Edits to a nanobody against a DNA gyrase/topoisomerase IV subunit A-like protein

The target is a DNA gyrase/topoisomerase IV subunit A-like protein from Nocardioides aurantiacus, possibly a single domain of it.

Target sequence: MAMASNDDGEQIWAKQERLTLLDALIAATSRRDEVFAVLSRSEDPERAVSELRQLLSIEEIPARAIVDLQLRRFTSGERQKLADMRAELLSELD

Starting nanobody, numbered sequentially along the chain: EVQLVESGGGLVQAGGSLRLSCVASGILLILEVLAWYRQPPGNERDWVATIRAYSERYADSVKGRFTVSRDNAKNTLYLQMNSLEPEDTATYYCWDDEGKIWGQGTLVTVSS

Co-folded model of the target and the binder:
């Protein structure tokens, strides 16, 4: 069953949002010592979200995604998958 | 491998509520454009709602009654269905637009 799809403008916005999120996740998993230092000193997740926004220069939605990451996403293989997804997404945006 | 598994369907009386779940594996839900569709008995699949990281959209027939949401930690998509009507009876499917993958569906029956 074919589904109704969004127009081209919405698909471009979705890909750009996806790129923003990918960049944030890649930054967080690369700078993992800094991220865990924030988490370790934060009294609760809301303060961690706020501090991650400052640390990584990101907005609230990406920061919440970082706080909610499964630890397995920090492994080198999972980080490579994020990098591969980013490279593919950039080729689609050309 | 990407998999989507719906659950939470059942029999409910008109005016009632249900929450459907769609558990994803093989993808990070926050990165995807995800949707709920429904297939009434003997009919085609109809779009219900779409969620992206920053926005949600709804079919006119469900606006104000249904809410789509996501739990990043559980990698789970939800559909909260309130004020259910017999016309909402259908098999509900979740859909991942990037992967072009459907779930197996969960049946919702609304009795009068």
């Amino acid at each position: 069953m074919a589904m109704a799809s969004n127009d081209d403008g919405e698909q471009i916005w979705a890909k750009q949002e996806r790129l923003t999120l990918l960049d944030a996740l890649i930054a967080a998993t690369s700078r993992r010592d800094e991220v865990f230092a924030v988490l370790s000193r934060s009294e609760d997740p809301e303060r961690a979200v706020s501090e991650l926004r400052q640390l990584l220069s990101i907005e609230e939605i990406p920061a919440r995604a970082i706080v909610d990451l499964q630890l397995r996403r920090f492994t080198s293989g999972e980080r490579q998958k994020l990098a591969d997804m980013r490279a593919e997404l950039l080729s689609e945006l050309d | 491998e990407v998999q989507l598994v719906e659950s939470g369907g059942g029999l409910v009386q008109a005016g009632g509520s249900l929450r459907l779940s769609c558990v994803a594996s093989g993808i990070l839900l926050i990165l995807e454009v995800l949707a709920w569709y429904r297939q009434p008995p003997g009919n085609e699949r109809d779009w219900v709602a779409t969620i992206r990281a920053y926005s949600e959209r709804y079919a006119d027939s469900v606006k104000g009654r249904f809410t789509v949401s996501r739990d990043n930690a559980k990698n789970t998509l939800y559909l909260q269905m309130n004020s259910l009507e017999p016309e909402d009876t259908a098999t509900y499917y979740c859909w991942d637009d990037e992967g072009k993958i459907w779930g197996q569906g969960t049946l919702v029956t609304v009795s009068s």

Every structure and outcome described here is a computational prediction, not a measurement.

The first design combines Leu28Glu in CDR1 with Arg52Ala in CDR2 and is predicted to improve binding. Leu28 only packed against target Arg73, whereas Glu28 forms a salt bridge with it. Ala52 gives up arginine's bonds to target Glu10 and Glu17 and nestles against Trp13, Ala14 and Glu17. The nanobody shifts, bringing its Val33, Thr50 and Ala53 onto the same helix. Neither edit can be credited alone, and both carry forward in what is now the current lead.

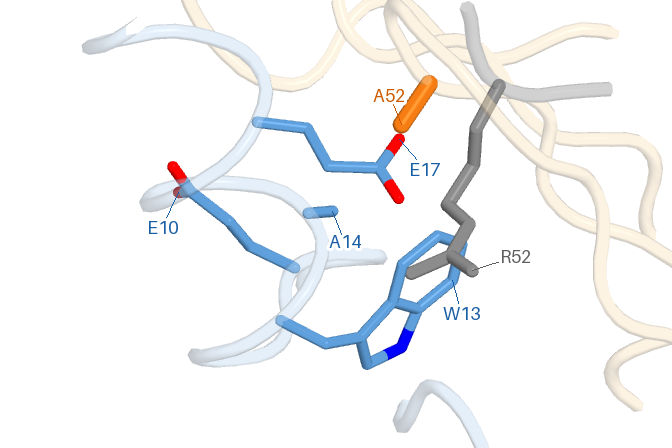
Arg52Ala beside target Glu10, Trp13, Ala14 and Glu17, with the old side chain in gray, the new one in orange and target residues in blue. In every panel, a dashed line is a polar contact in that particular model; the text counts only contacts that most of the models share.

Glu28Thr with Ile30Lys scores about level with the current lead and is not kept. Thr28 loses the salt bridge to target Arg73, and Lys30 trades packing on target Ala65 for a glancing contact with Asp68. Binder Glu32 also loses its salt bridge to target Arg18, while binder Lys100 gains one to Glu92, so the changes may partly offset each other.

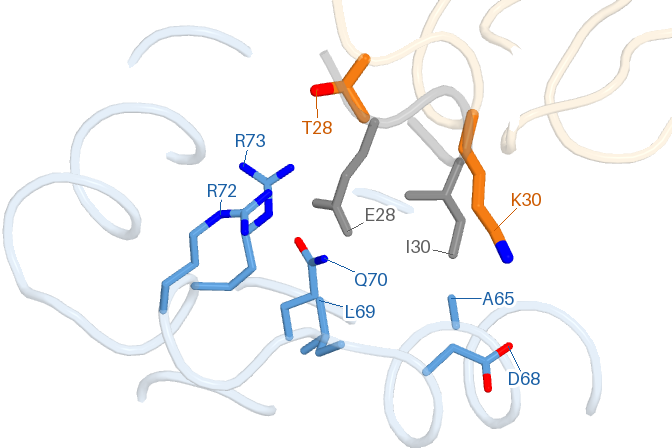
Glu28Thr and Ile30Lys near target Ala65, Asp68, Gln70 and Arg73.

Arg57Lys in CDR2 is predicted to be harmless, and the current lead stands. Both long, positively charged side chains lie against target Trp13, which suggests that this contact does not need arginine's guanidinium group.

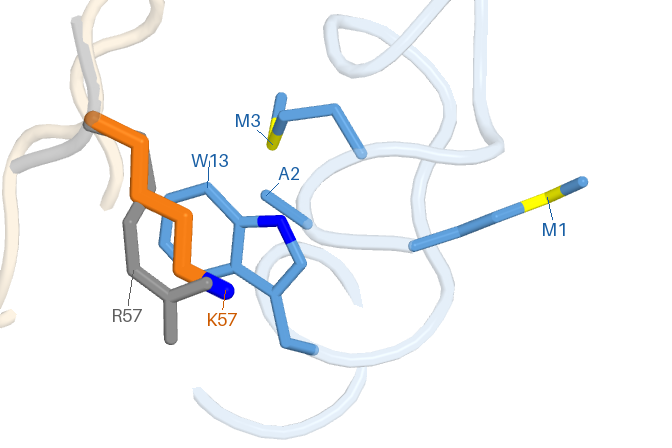
Arg57Lys beside target Trp13.

The pairing of Val33Ile and Ser55Trp is computed to be unfavorable. Val33 packed against target Ala14 and Arg18, and Ser55 hydrogen-bonded to Glu17, but their larger replacements only graze the helix. The nanobody moves, and its Thr50 and Ala52 come away from target Trp13. Added bulk may prevent a close fit, though either edit could be responsible.

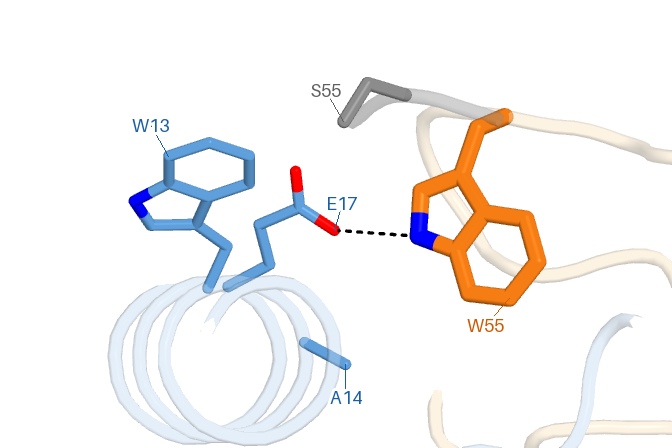
Ser55Trp near target Trp13, Ala14 and Glu17.

Ser55Ile alone is predicted to impair binding severely. Serine engaged target Glu17 through both backbone and side-chain hydrogen bonds, and with isoleucine no reliable bound arrangement emerges. A branched hydrocarbon cannot replace the hydroxyl, so the site probably favors a small hydrogen-bond donor.

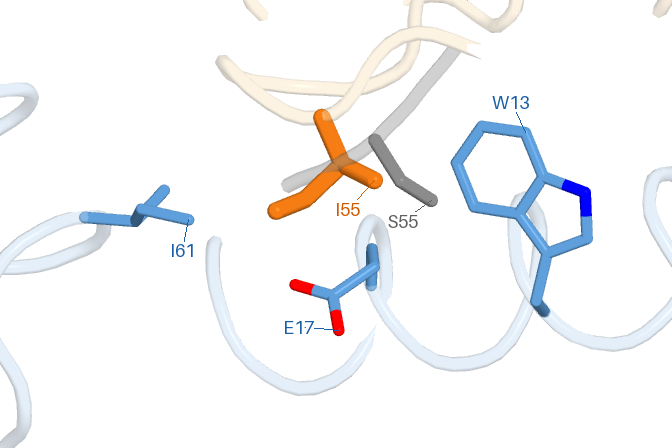
Ser55Ile with target Trp13, Glu17 and Ile61.

In CDR3, Glu98Asp leaves predicted binding essentially unchanged and is not adopted. The shorter acid retains the packing and salt bridge with target Arg18, and it remains close to the like charges of Glu88 and Glu92.

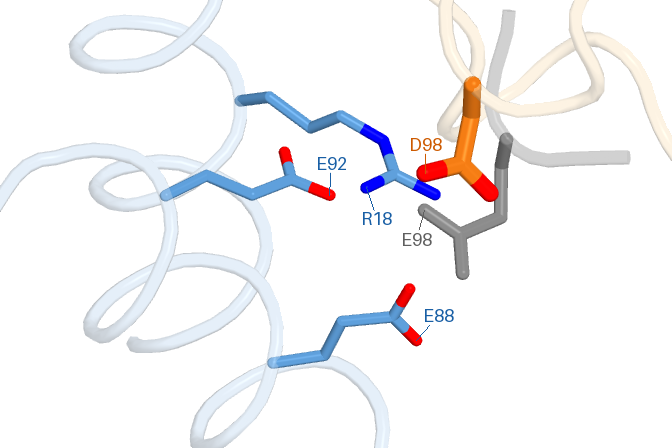
Glu98Asp among target Arg18, Glu88 and Glu92.

Glu98Trp scores below the current lead. Tryptophan packs against target Arg18, Met85 and Glu88 and removes the close approach of like charges, but it forfeits the salt bridge to Arg18. The extra packing seems a poor exchange for a polar bond in such charged surroundings.

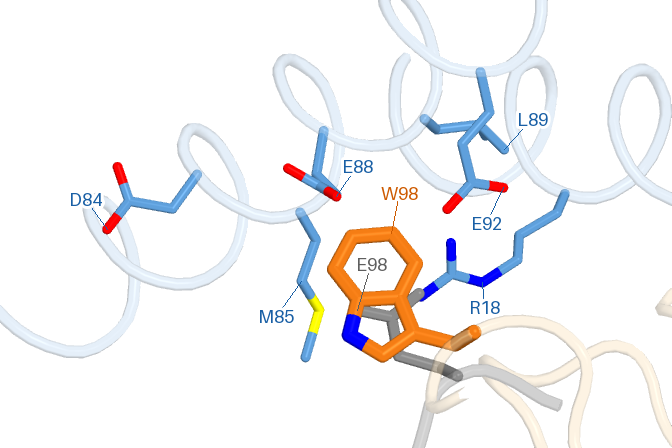
Glu98Trp with target Arg18, Met85, Glu88 and Glu92.

Together, Glu32Met and Arg57Met are predicted to be very harmful. In the current lead, Glu32 pairs with target Arg18 and Arg57 rests on Trp13. With both charges removed, the complex cannot be modelled with confidence, so there are no new contacts to show which edit matters more.

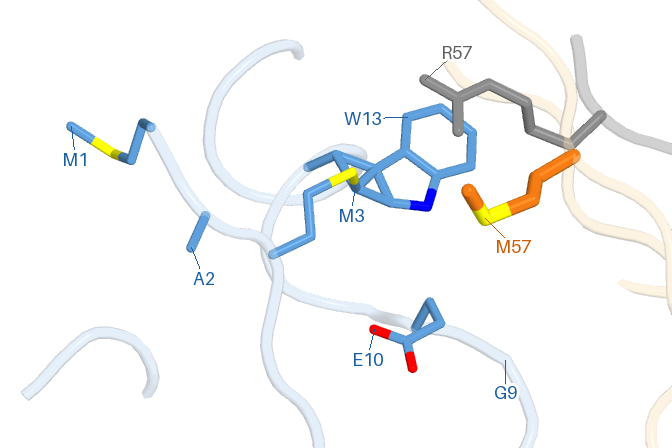
Arg57Met near target Glu10 and Trp13.

Ile30Glu in CDR1 is computed to be favorable and joins the current lead. Isoleucine packed on target Ala65, while glutamate only brushes Leu21, and neighboring binder Leu31 moves from target Leu25 to Met85. These contacts do not clearly explain the gain, although an acid may suit a loop lying near target Arg73.

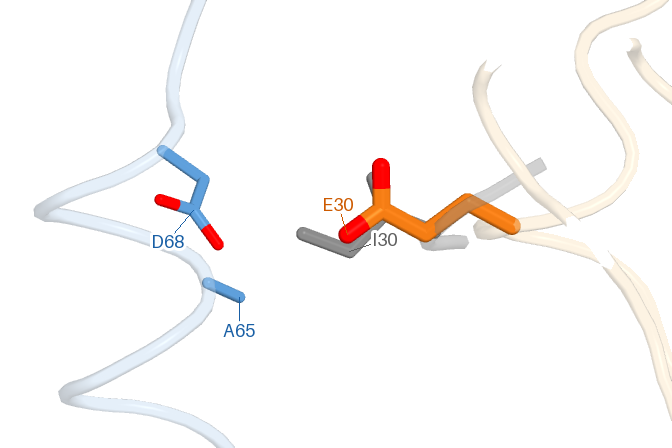
Ile30Glu near target Ala65 and Asp68.

Glu98Leu is predicted to weaken binding. Like tryptophan, leucine packs against target Arg18, Met85 and Glu88 but cannot form a salt bridge. Binder Glu32 loses its bridge to Arg18 too, and a new one between binder Lys100 and target Glu92 apparently does not compensate.

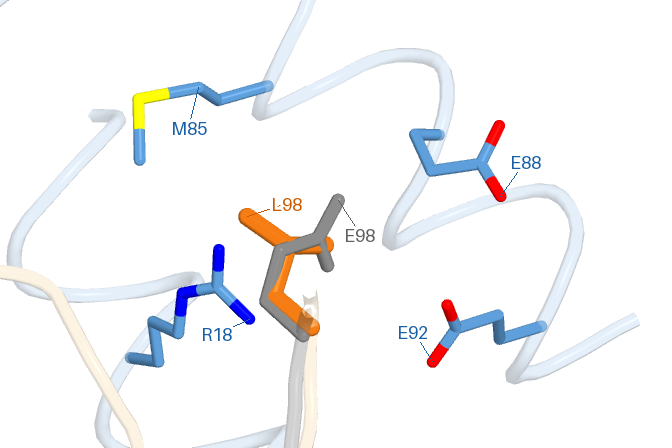
Glu98Leu beside target Arg18, Met85, Glu88 and Glu92.

The design carrying Thr50Ala in CDR2 scores below the current lead. Threonine packed against target Trp13, whereas alanine hardly reaches either Trp13 or Gln11. Binder Trp47 gains a contact with target Glu10, but the shortened side chain probably leaves this part of the interface underfilled.

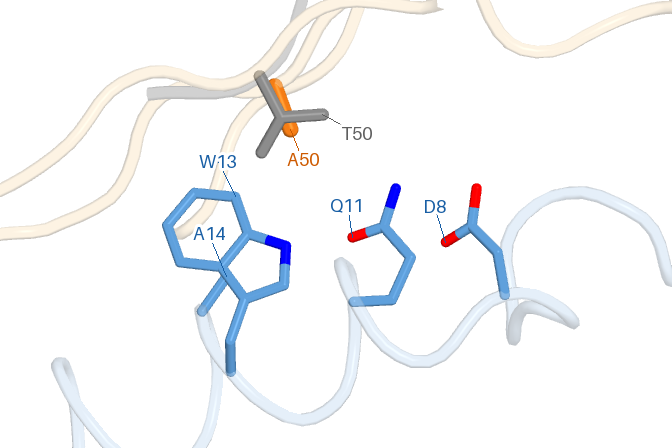
Thr50Ala near target Gln11 and Trp13.

Tyr54Ala, also in CDR2, is predicted to impair binding. The tyrosine ring covered target Glu17, Thr20, Ile61 and Pro62, and alanine keeps only the backbone hydrogen bond to Glu17. The nanobody shifts, and its Ser55 loses a backbone bond to Glu17. The ring thus appears both to fill a largely nonpolar patch and to steady the loop.

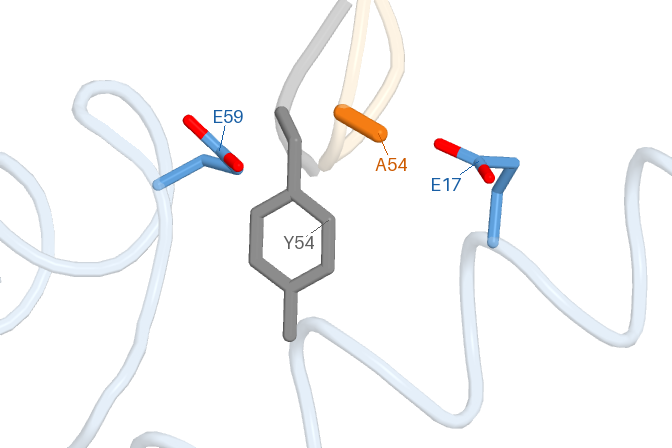
Tyr54Ala near target Glu17 and Glu59, with the old binder superimposed on the new pose.

Tyr54Phe is predicted to strengthen binding and is carried into the current lead. Phenylalanine preserves the backbone bond and the ring's packing, and it also reaches target Leu21. Binder Thr50 gains a hydrogen bond to target Gln11. Tyrosine's hydroxyl had no evident bonding partner, so a plain ring may better suit this nonpolar patch.

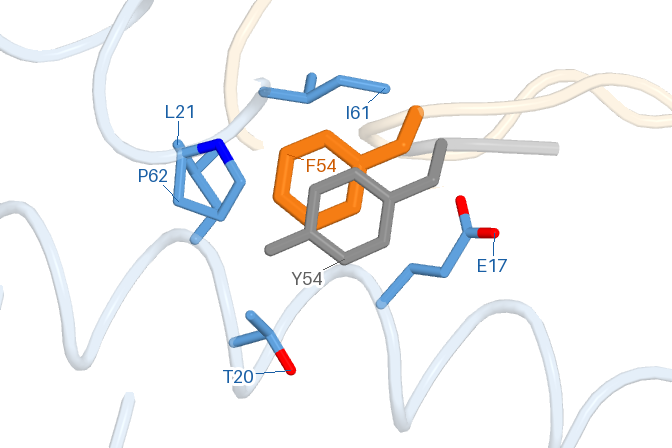
Tyr54Phe against target Glu17, Thr20, Leu21, Ile61 and Pro62.

Glu98Asn is computed to be neutral, so glutamate stays. Asparagine replaces the salt bridge to target Arg18 with a hydrogen bond and avoids repulsion from Glu88 and Glu92. Set beside the other edits here, this suggests that a polar bond to Arg18 matters more than the charge itself.

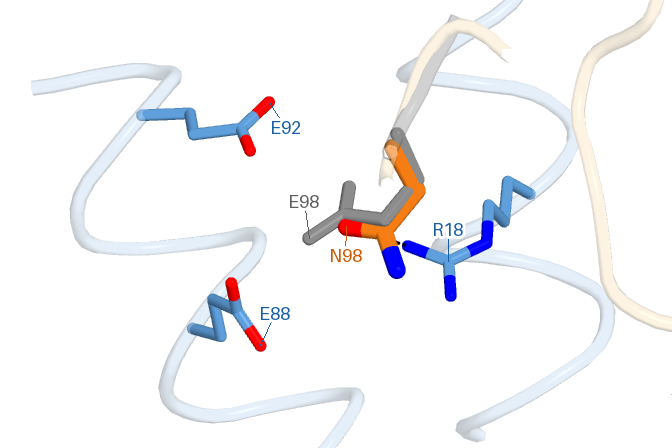
Glu98Asn with target Arg18, Glu88 and Glu92.

Combining Phe54Tyr with Glu98His is computed to be unfavorable. Tyrosine touches the same target residues as phenylalanine, while His98 still packs on target Arg18 but bonds to Glu88 instead. Losing the salt bridge may contribute, but tyrosine already scored below phenylalanine, so histidine's own effect is uncertain.

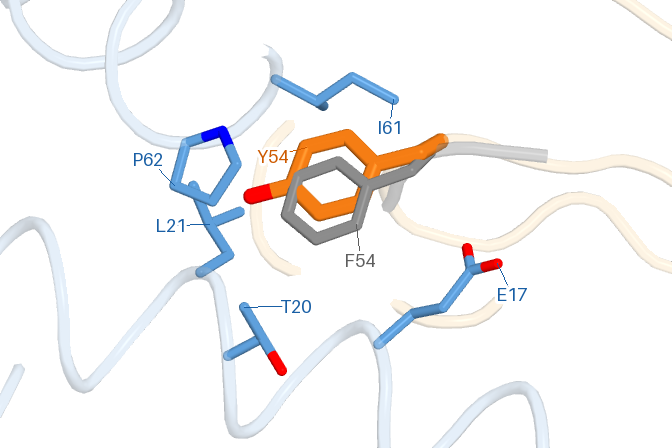
Phe54Tyr beside target Glu17, Thr20, Leu21, Ile61 and Pro62.

Leu31His with Thr50Ile scores far below the current lead. His31 keeps the backbone hydrogen bond to target Arg18 but exchanges leucine's packing on Arg73 and Met85 for Leu21. Ile50 still touches target Trp13 but lacks the hydroxyl to bond with Gln11. The nanobody shifts, and a salt bridge that the current lead makes between its Glu30 and target Arg73 is lost.

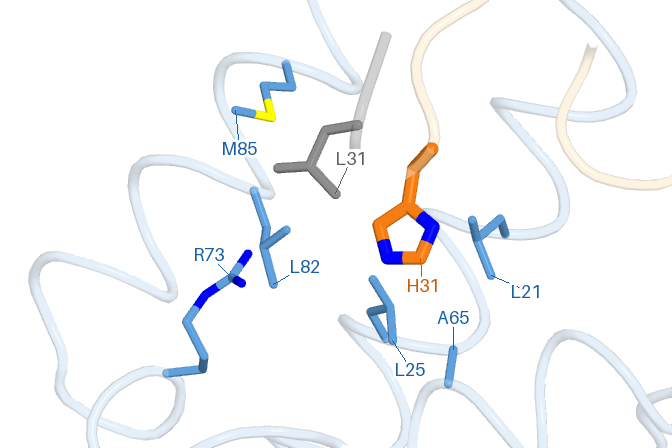
Leu31His among target Leu21, Leu25, Arg73 and Met85.

Leu31Lys with Thr50Ile is predicted to weaken binding sharply. Lys31 packs on target Leu25 and puts a positive charge near Arg73, while Ile50 again loses the bond to Gln11. The nanobody moves, and its Glu30 and Glu32 lose their salt bridges to target Arg73 and Arg18, respectively. Because this design and the previous one share Thr50Ile, the penalty cannot be assigned to position 31.

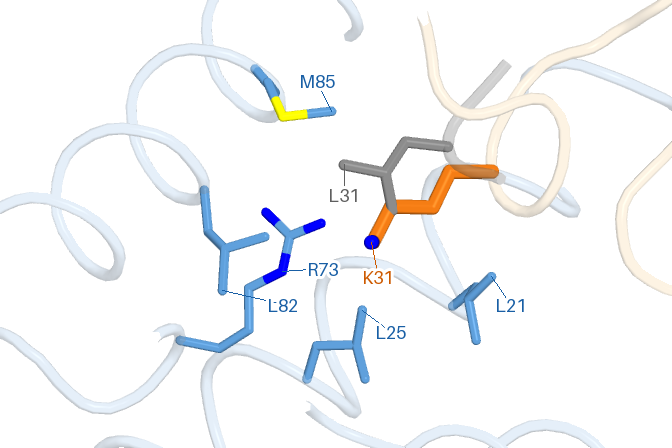
Leu31Lys near target Leu25, Arg73 and Met85.

Leu31Asp with Val33Trp is computed to be strongly unfavorable. Asp31 forms a salt bridge with target Arg73 but gives up leucine's packing, and Trp33 spreads beyond Ala14 and Arg18 onto Gln11 and Lys15. Binder Glu28 and Asp97 lose their bridges to target Arg73 and Lys15, respectively. The new contacts may simply displace existing ones, and the two edits cannot be separated.

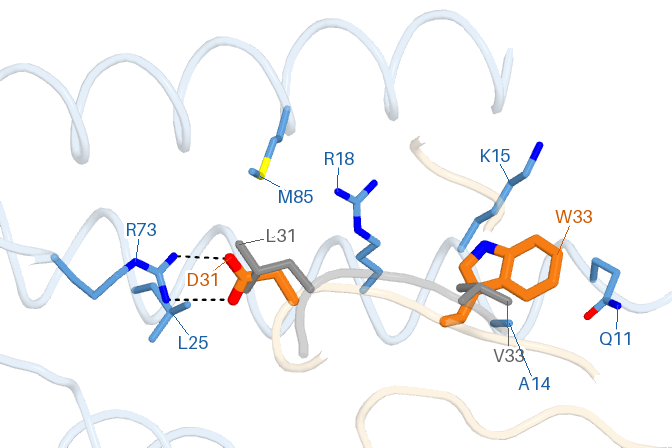
Leu31Asp and Val33Trp with target Gln11, Ala14, Lys15, Arg18, Arg73 and Met85.

The best design overall carries Leu28Glu, Ile30Glu, Arg52Ala and Tyr54Phe. It scores far above the starting nanobody, and its interface is predicted with confidence.

Final sequence: EVQLVESGGGLVQAGGSLRLSCVASGIELELEVLAWYRQPPGNERDWVATIAAFSERYADSVKGRFTVSRDNAKNTLYLQMNSLEPEDTATYYCWDDEGKIWGQGTLVTVSS

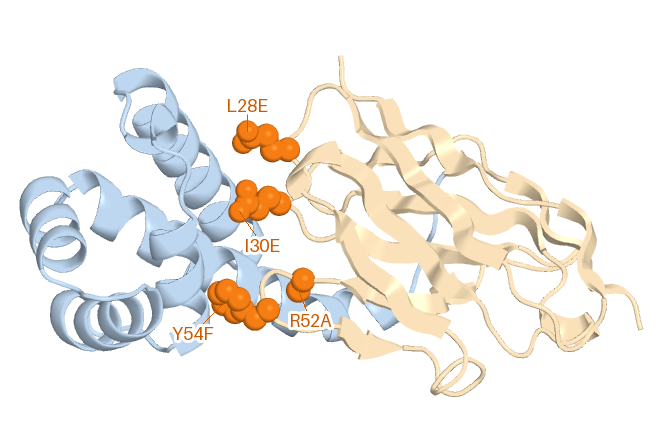
The final complex, with the target in pale blue, the nanobody in pale orange and side chains that differ from the start as orange spheres.

The predictions favor a binder whose CDR2 fits closely against the target helix bearing Gln11, Trp13, Ala14 and Glu17. Binder position 54 prefers phenylalanine, covering target Thr20, Leu21, Ile61 and Pro62. Positions 50 and 55 favor small hydroxyl side chains that bond to target Gln11 and Glu17, respectively. Alanine fits at 52, though it was tested only alongside Glu28, and either arginine or lysine serves at 57.

The target's basic residues are best met with acidic or polar partners. In the final model, binder Glu28 pairs with target Arg72 and Arg73, Glu30 with Arg73, Glu32 with Arg18 and Asp97 with Lys15, although not every bridge appears essential. Position 98 accepts glutamate, aspartate or asparagine, each of which bonds to target Arg18.

The predictions argue against hydrophobic side chains at binder positions 55 and 98, and against trimming 50 or 54 to alanine. Leu31 and Val33 are best retained on present evidence, since every design that replaced either scored lower, though always with a second edit present.